Designing a minibinder against RimM

A tryptophan sits on a strand near the N terminus of our target, the 16S rRNA processing protein RimM from Eggerthellaceae. The surface around it mixes nonpolar side chains with several arginines. All structures and binding effects here come from computation, not from measurement.

The target sequence: MRTWTNVAVLAKARSRAGGFVAKSAAGLPFLLAEGMEVAFVPPRLDAPRRARVERVWNERERSAQVSFEGIDDPSVAADLVGCQCLVRTADLDLDRLRDDPVSWSGWEVVDVVYGPLGRVSDVIENPGQTLVEVDAPGRDRPLLIPAVDAFIRAVDVEAGRIEVSVPEGLLHL

The starting binder, 75 residues long: MSYNFKEIELKDGSTLLVDPSEGPDLLYVYDQKNPNGKPEFVAVLFVEDNEVGFWGNAPSEDIEEKLKEFYKKLQ

A model of the two together, with the target as the first chain:
Amino acid sequence: MRTWTNVAVLAKARSRAGGFVAKSAAGLPFLLAEGMEVAFVPPRLDAPRRARVERVWNERERSAQVSFEGIDDPSVAADLVGCQCLVRTADLDLDRLRDDPVSWSGWEVVDVVYGPLGRVSDVIENPGQTLVEVDAPGRDRPLLIPAVDAFIRAVDVEAGRIEVSVPEGLLHL
Amino acid sequence: MSYNFKEIELKDGSTLLVDPSEGPDLLYVYDQKNPNGKPEFVAVLFVEDNEVGFWGNAPSEDIEEKLKEFYKKLQ
Repeated sequence: MRTWTNVAVLAKARSRAGGFVAKSAAGLPFLLAEGMEVAFVPPRLDAPRRARVERVWNERERSAQVSFEGIDDPSVAADLVGCQCLVRTADLDLDRLRDDPVSWSGWEVVDVVYGPLGRVSDVIENPGQTLVEVDAPGRDRPLLIPAVDAFIRAVDVEAGRIEVSVPEGLLHL
Repeated sequence: MSYNFKEIELKDGSTLLVDPSEGPDLLYVYDQKNPNGKPEFVAVLFVEDNEVGFWGNAPSEDIEEKLKEFYKKLQ
């Protein structure tokens, strides 16, 4: 299991309302929660390298507003804009990460026969069917893999890796 | 805060500065190419099954090897 997981980026500092607009990393659902310890990457020399999430509000599926304990100075907040937020993996809801394909963005996709296929670039949710979009170097178009038991053989949350078994015809679409 | 960087010499003569202040499982790494200049952030090291994980810039092979050796000493 990875000790640290990238879950968000600080997109804007909110000078009047305090805190930040944070967006989920790589298509993940918004995972920051009150009390989580966050490491900021890259670290800024004039700002804290770590902080505890103080509040989360206006939460959407892939974004929210967040504040951090001890981060009140607007100049410090401005320095943190653009930083990724890494959290301890043990603080995450692993069942949600395993069971919800929206959580798989950026994960490696490996087919049991054809080997590495690429990385998840997006998840397309349609009525009755969720599609995992896989982007690989050397392909003109992304692969679209239905998120169904017939194709999804294993989800390794710790490795950030999805094992699939897809029909050959899907590779040529 | 006290500056207690660990120093690692690279093959090209530059120095890596490893900041252990956040404990052994999250280390910030800077490259000090100019002794009088500002260190440049190059990586975060984190524990993953006794292997060094990297976040940030892709380090050179020399940097990666040296950081893995350093990490083993912290165990």

Every edit is made in the binder. Each round is compared with the baseline, the best design up to that point.

Q: What does D25I do to the starting design?

A: Predicted binding is weaker. The binder's loop residue Asp25 forms a salt bridge with target Arg88 and a backbone hydrogen bond to target Trp4. The variant has no reliable pose, and the likely cost is the charge pair, which isoleucine cannot form.

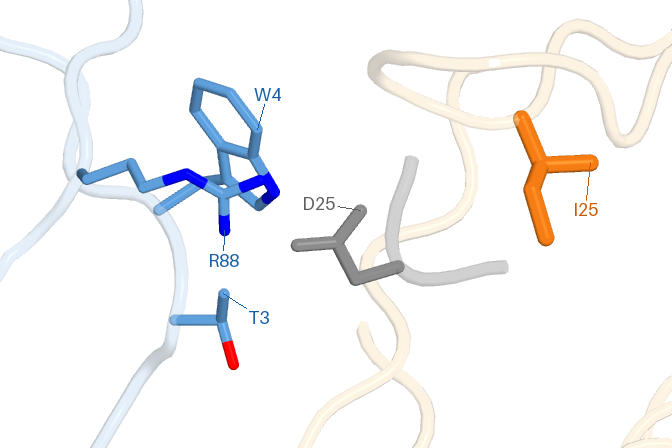
D25I laid onto the earlier pose, with the old side chain gray, the new one orange, and target Thr3, Trp4 and Arg88 blue. Throughout, dashed lines are the polar contacts of just the one model drawn; the discussion ignores those that don't recur across predictions.

Q: How does V44F fare?

A: It is predicted to diminish binding. Val44, on the binder's fourth strand, rests against target Val41. Phenylalanine is also nonpolar but much larger, so crowding may explain why no dependable complex emerges.

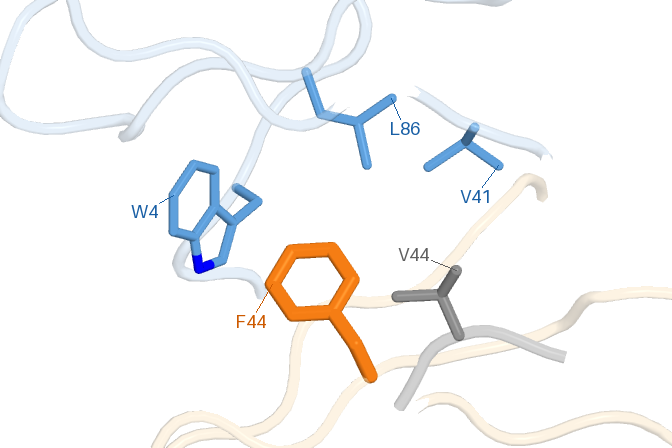
V44F beside target Trp4, Val41 and Leu86.

Q: What about the three loop edits S21N, L26S and K38F together?

A: Predicted binding is about the same, so the baseline stays. Position 21 loses its hydrogen bond to target Arg49, position 26 goes from packing on target Trp4 to grazing target Arg50, and position 38 has no stable contact either way.

The pose also shifts. Binder Asp19 and Asp25 lose their salt bridges and Val44 its packing, while binder Glu48 gains a salt bridge with target Arg50. The new arrangement may offset the losses.

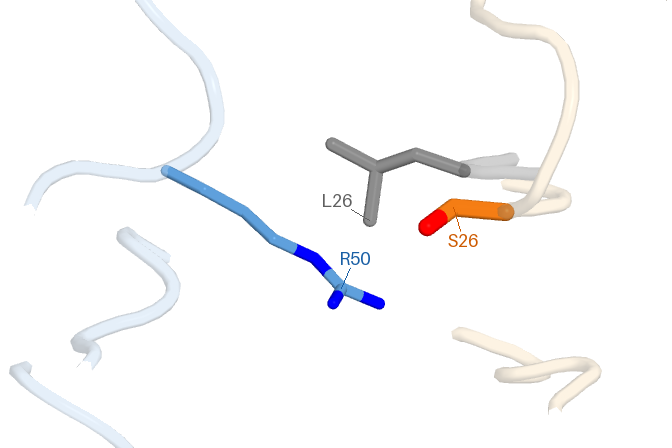
L26S near target Arg50, with the old binder laid onto the new pose.

Q: Suppose we combine D19F, L26G and V47H?

A: Predicted binding is weaker. In the baseline, binder Asp19 on the second strand pairs with target Arg49, Leu26 leans on target Trp4, and Val47 hydrogen-bonds through its backbone to target Thr3. The variant's placement is uncertain. It gives up both a charge and a nonpolar side chain, but no single edit can be blamed.

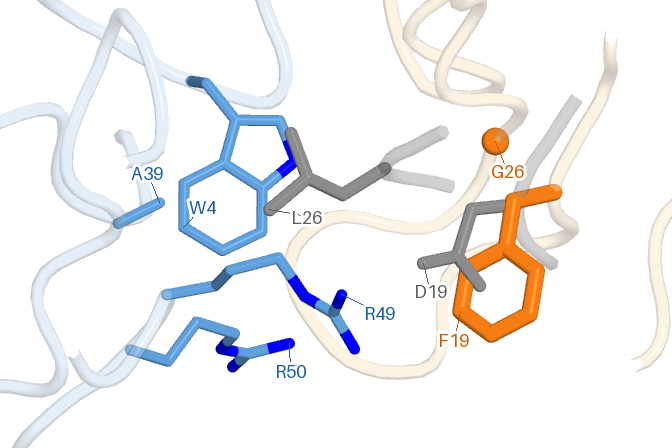
L26G and D19F laid onto the earlier pose, near target Trp4, Ala39, Arg49 and Arg50.

Q: What follows from E22W, F46V and W55Q?

A: The trio is predicted to diminish binding. Binder Glu22 forms salt bridges from a loop to target Arg49 and Arg50, and binder Phe46 lies against target Trp4. Trp55, on the binder's fifth strand, covers target Asn6, Val41 and Gln84. Removing an acid and two aromatics could hurt in several ways, and no trustworthy pose remains to tell them apart.

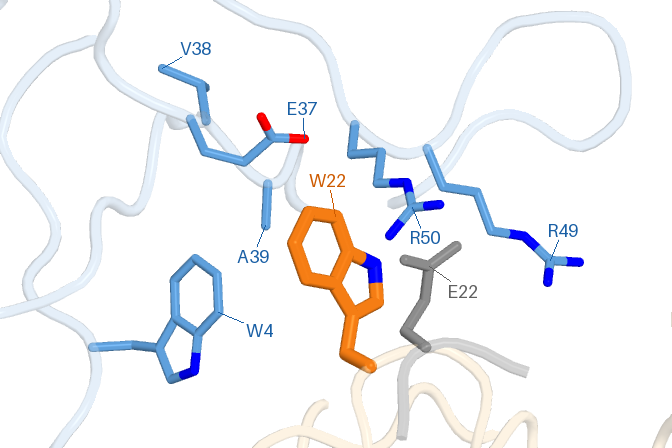
E22W among target residues including Trp4, Arg49 and Arg50.

Q: Where does V47E take us?

A: Predicted binding is stronger, and this becomes the baseline. Position 47, on the fourth strand, keeps the same backbone hydrogen bonds to target Thr3. Elsewhere, binder Tyr30 now packs on target Pro43 and hydrogen-bonds to target Arg49. An acid may suit this arginine-rich surface, but the contacts at position 47 do not explain the gain.

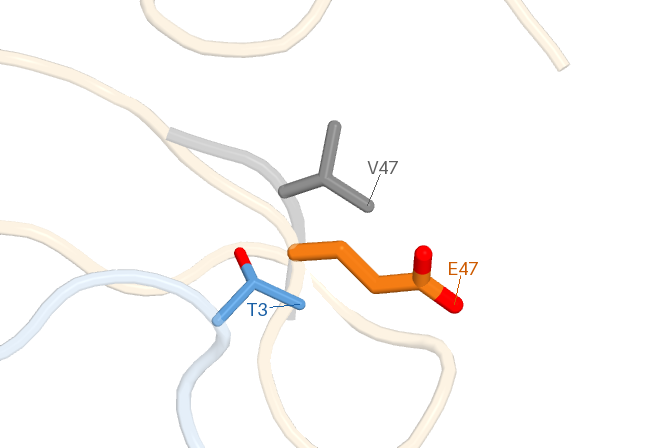
V47E beside target Thr3.

Q: What is the effect of W55N?

A: Predicted binding is far weaker. In this baseline, binder Trp55 spans target Asn6, Val41, Gln84 and Leu86. Small, polar asparagine probably cannot cover that partly nonpolar patch, and the variant finds no convincing pose.

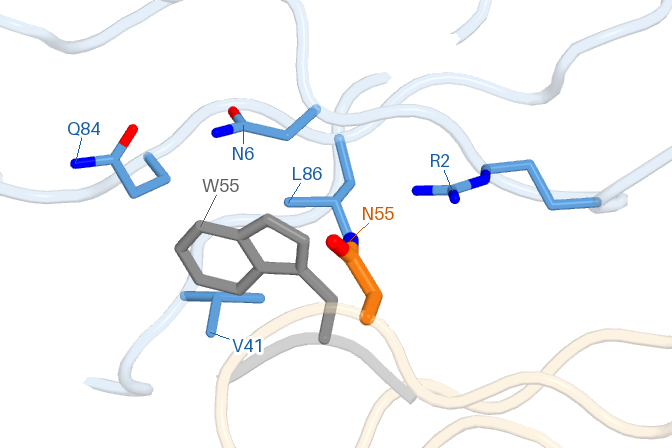
W55N laid onto the earlier pose, near target Asn6, Val41, Gln84 and Leu86.

Q: And F41W?

A: It is predicted to diminish binding sharply. Phe41, on the binder's fourth strand, sits against target Val41, Pro42 and Pro43. Aromatic rings pack well on prolines, but tryptophan's double ring may be too bulky here. The complex can no longer be modelled reliably.

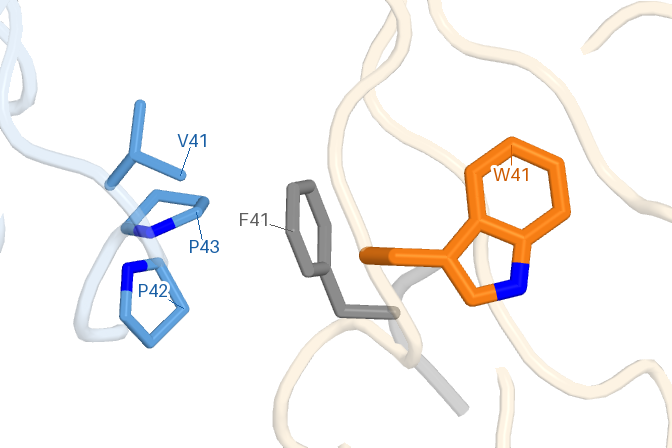
F41W with target Val41, Pro42 and Pro43.

Q: What happens with Y30Q?

A: Predicted binding is much weaker. From the binder's third strand, Tyr30 offers a ring to target Pro43 and a hydrogen bond to target Arg49. Glutamine can form hydrogen bonds too, yet the pose becomes uncertain, which suggests that the ring matters.

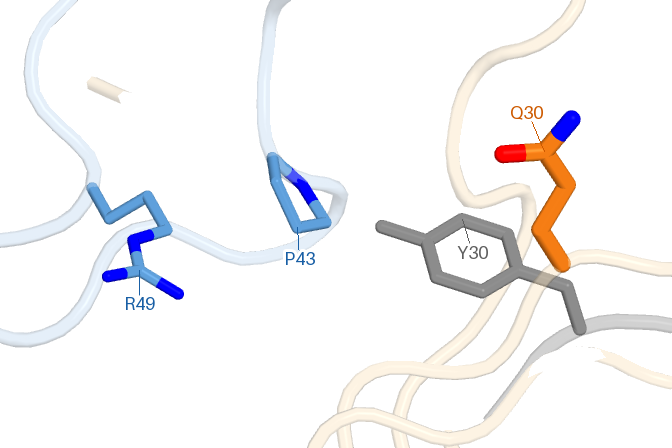
Y30Q next to target Pro43 and Arg49.

Q: How does W55F compare with the baseline?

A: It is predicted to boost binding greatly, and we carry it forward. Binder Phe55 touches the same target residues as tryptophan: Asn6, Val41, Gln84 and Leu86. With the partners unchanged, the inference is a better fit. A single ring seems to cover what asparagine cannot, with less bulk than tryptophan.

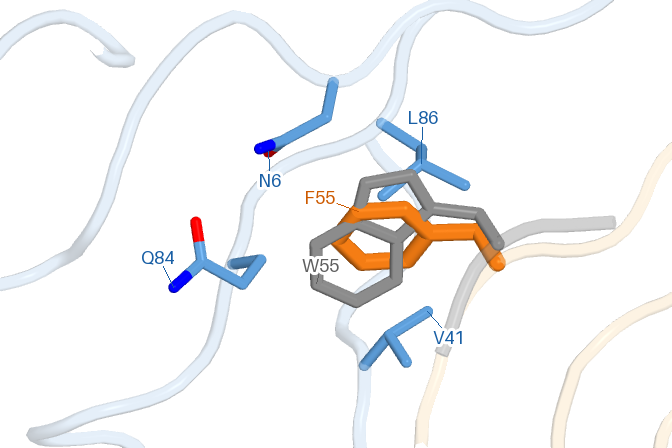
W55F against target Asn6, Val41, Gln84 and Leu86.

Q: What does F5Y bring?

A: Predicted binding is far weaker. Neither residue at this binder loop position holds a contact with the target, so the interface offers no explanation. The added hydroxyl might disturb the binder's own packing.

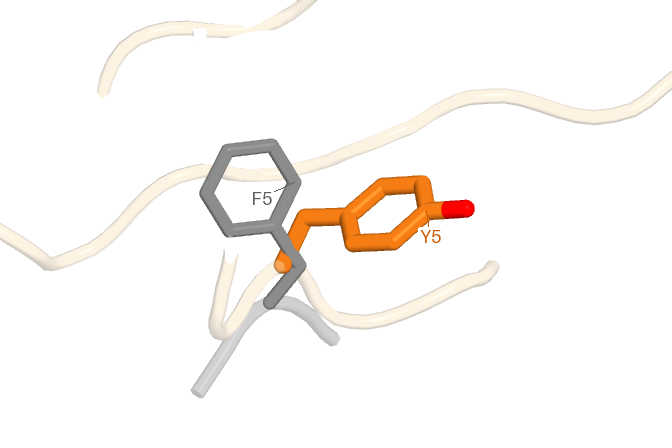
F5Y, with no target residue close enough to draw.

Q: What do you expect from E48D?

A: The edit is predicted to diminish binding greatly. Glu48, on the binder's fourth strand, packs along target Arg2 and forms a salt bridge with it. Aspartate keeps the charge but is one carbon shorter. The variant has no settled pose, plausibly because it lacks the reach.

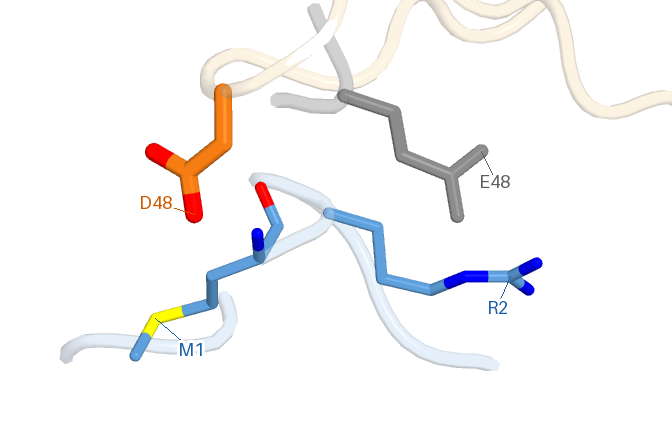
E48D laid onto the earlier pose, near target Met1 and Arg2.

Q: Now take N4E, E22Q and P59L, all in loops. What results?

A: Predicted binding is stronger, and all three enter the baseline. Binder positions 4 and 59 make no lasting target contact before or after. Binder Glu22 by now has no salt bridge, and Gln22 keeps its packing on target Arg49 and its backbone hydrogen bond to target Arg50.

Binder Tyr28 gains hydrogen bonds to the backbone of target Phe40 and Arg49, while binder Asp19 loses its salt bridge and Tyr30 its hydrogen bond, both with that arginine. The exchange may be favorable, but we cannot credit any one edit.

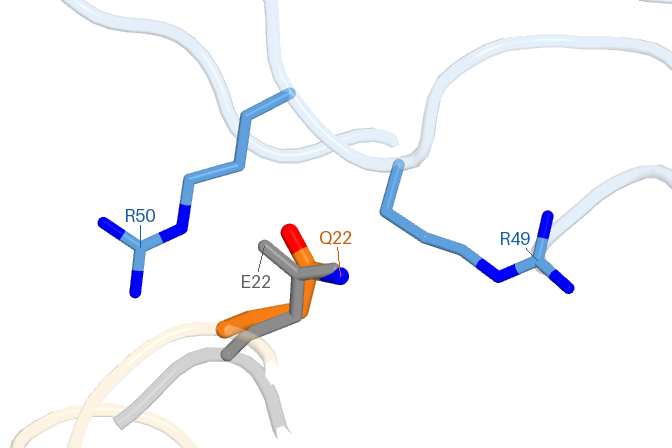
E22Q beside target Arg49 and Arg50.

Q: Does S60T change anything?

A: Predicted binding is essentially unchanged, and we keep serine. Neither residue at this binder loop position engages the target steadily, so the extra methyl group probably has little to affect.

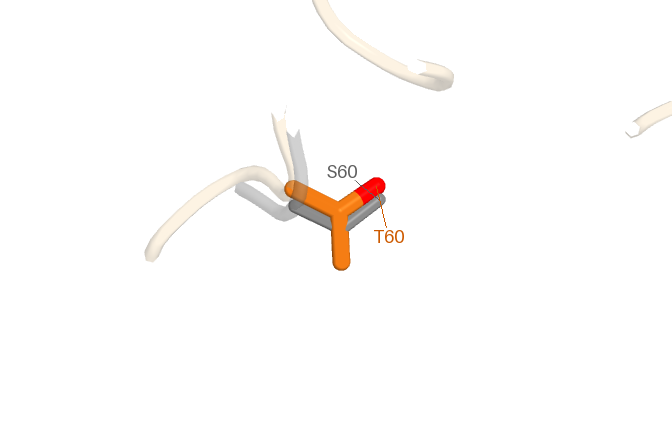
S60T, with no target residue near enough to show.

Q: What comes of K6E, E9K and Y30F?

A: Predicted binding holds about level, so the baseline stands. The two charge reversals, on the binder's first strand, have no consistent target contact. Binder Phe30 keeps the packing on target Pro43 and adds target Arg49, with which binder Asp19 pairs again. Alongside Y30Q, this suggests that the ring counts for more than the hydroxyl, though the accompanying edits leave some doubt.

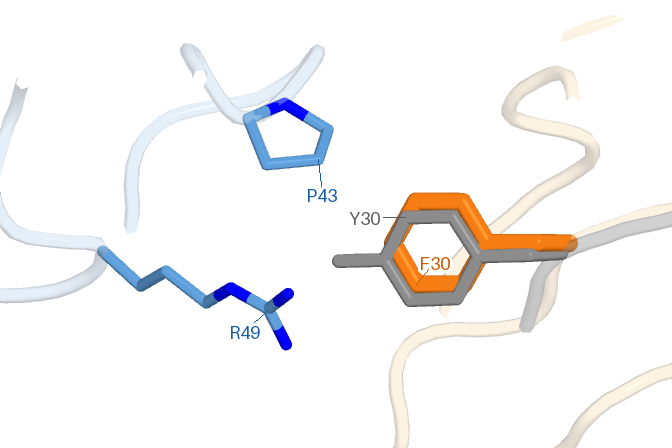
Y30F with target Pro43 and Arg49.

Q: What if we apply Q22E, E47V and F55W, restoring three starting residues?

A: Predicted binding is much weaker. In the baseline, binder Gln22 meets target Arg49 and Arg50, Glu47 hydrogen-bonds to and packs on target Thr3, and Phe55 covers the patch around target Val41. The variant cannot be placed with confidence. This agrees with the earlier single edits at positions 47 and 55, but does not isolate position 22.

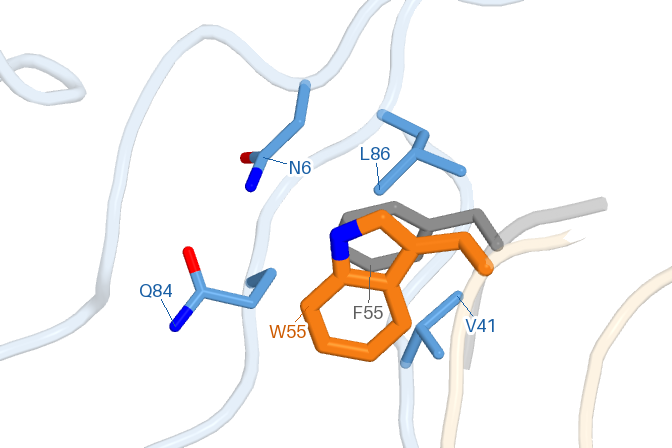
F55W near target Asn6, Val41, Gln84 and Leu86.

The best design overall carries N4E, E22Q, V47E, W55F and P59L. Its modelled interface is confident, and its predicted binding is far stronger than the starting design's.

The final sequence: MSYEFKEIELKDGSTLLVDPSQGPDLLYVYDQKNPNGKPEFVAVLFEEDNEVGFFGNALSEDIEEKLKEFYKKLQ

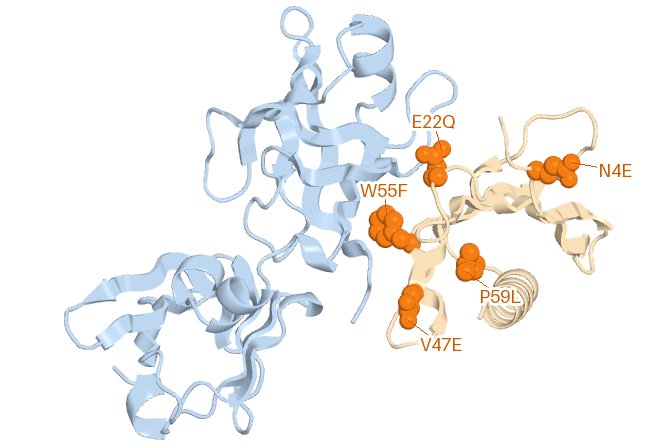
The whole final complex, with the target pale blue, the binder pale orange, and side chains that differ from the start as orange spheres.

So what does this target want? The predictions favor nonpolar side chains of the right size: binder Phe55 over target Val41 and Leu86, Phe41 and Val44 on target Val41, and rings at binder positions 28, 30 and 41 against target Pro43. Binder Leu26 and Phe46 pack on target Trp4, though neither is tested alone.

Among polar contacts, the predictions favor binder Asp25 for target Arg50 and Arg88, and the full reach of binder Glu48 for target Arg2. They prefer glutamate at binder position 47, whose backbone, with that of Asp49, pairs with the target's N-terminal residues. Neutral glutamine serves at binder position 22.

They disfavor bulkier side chains at binder positions 41 and 44, tryptophan or asparagine at 55, and glutamine at 30. They also argue against removing the acid at 25, shortening the one at 48, or adding a hydroxyl to binder Phe5, even though it has no steady contact with the target.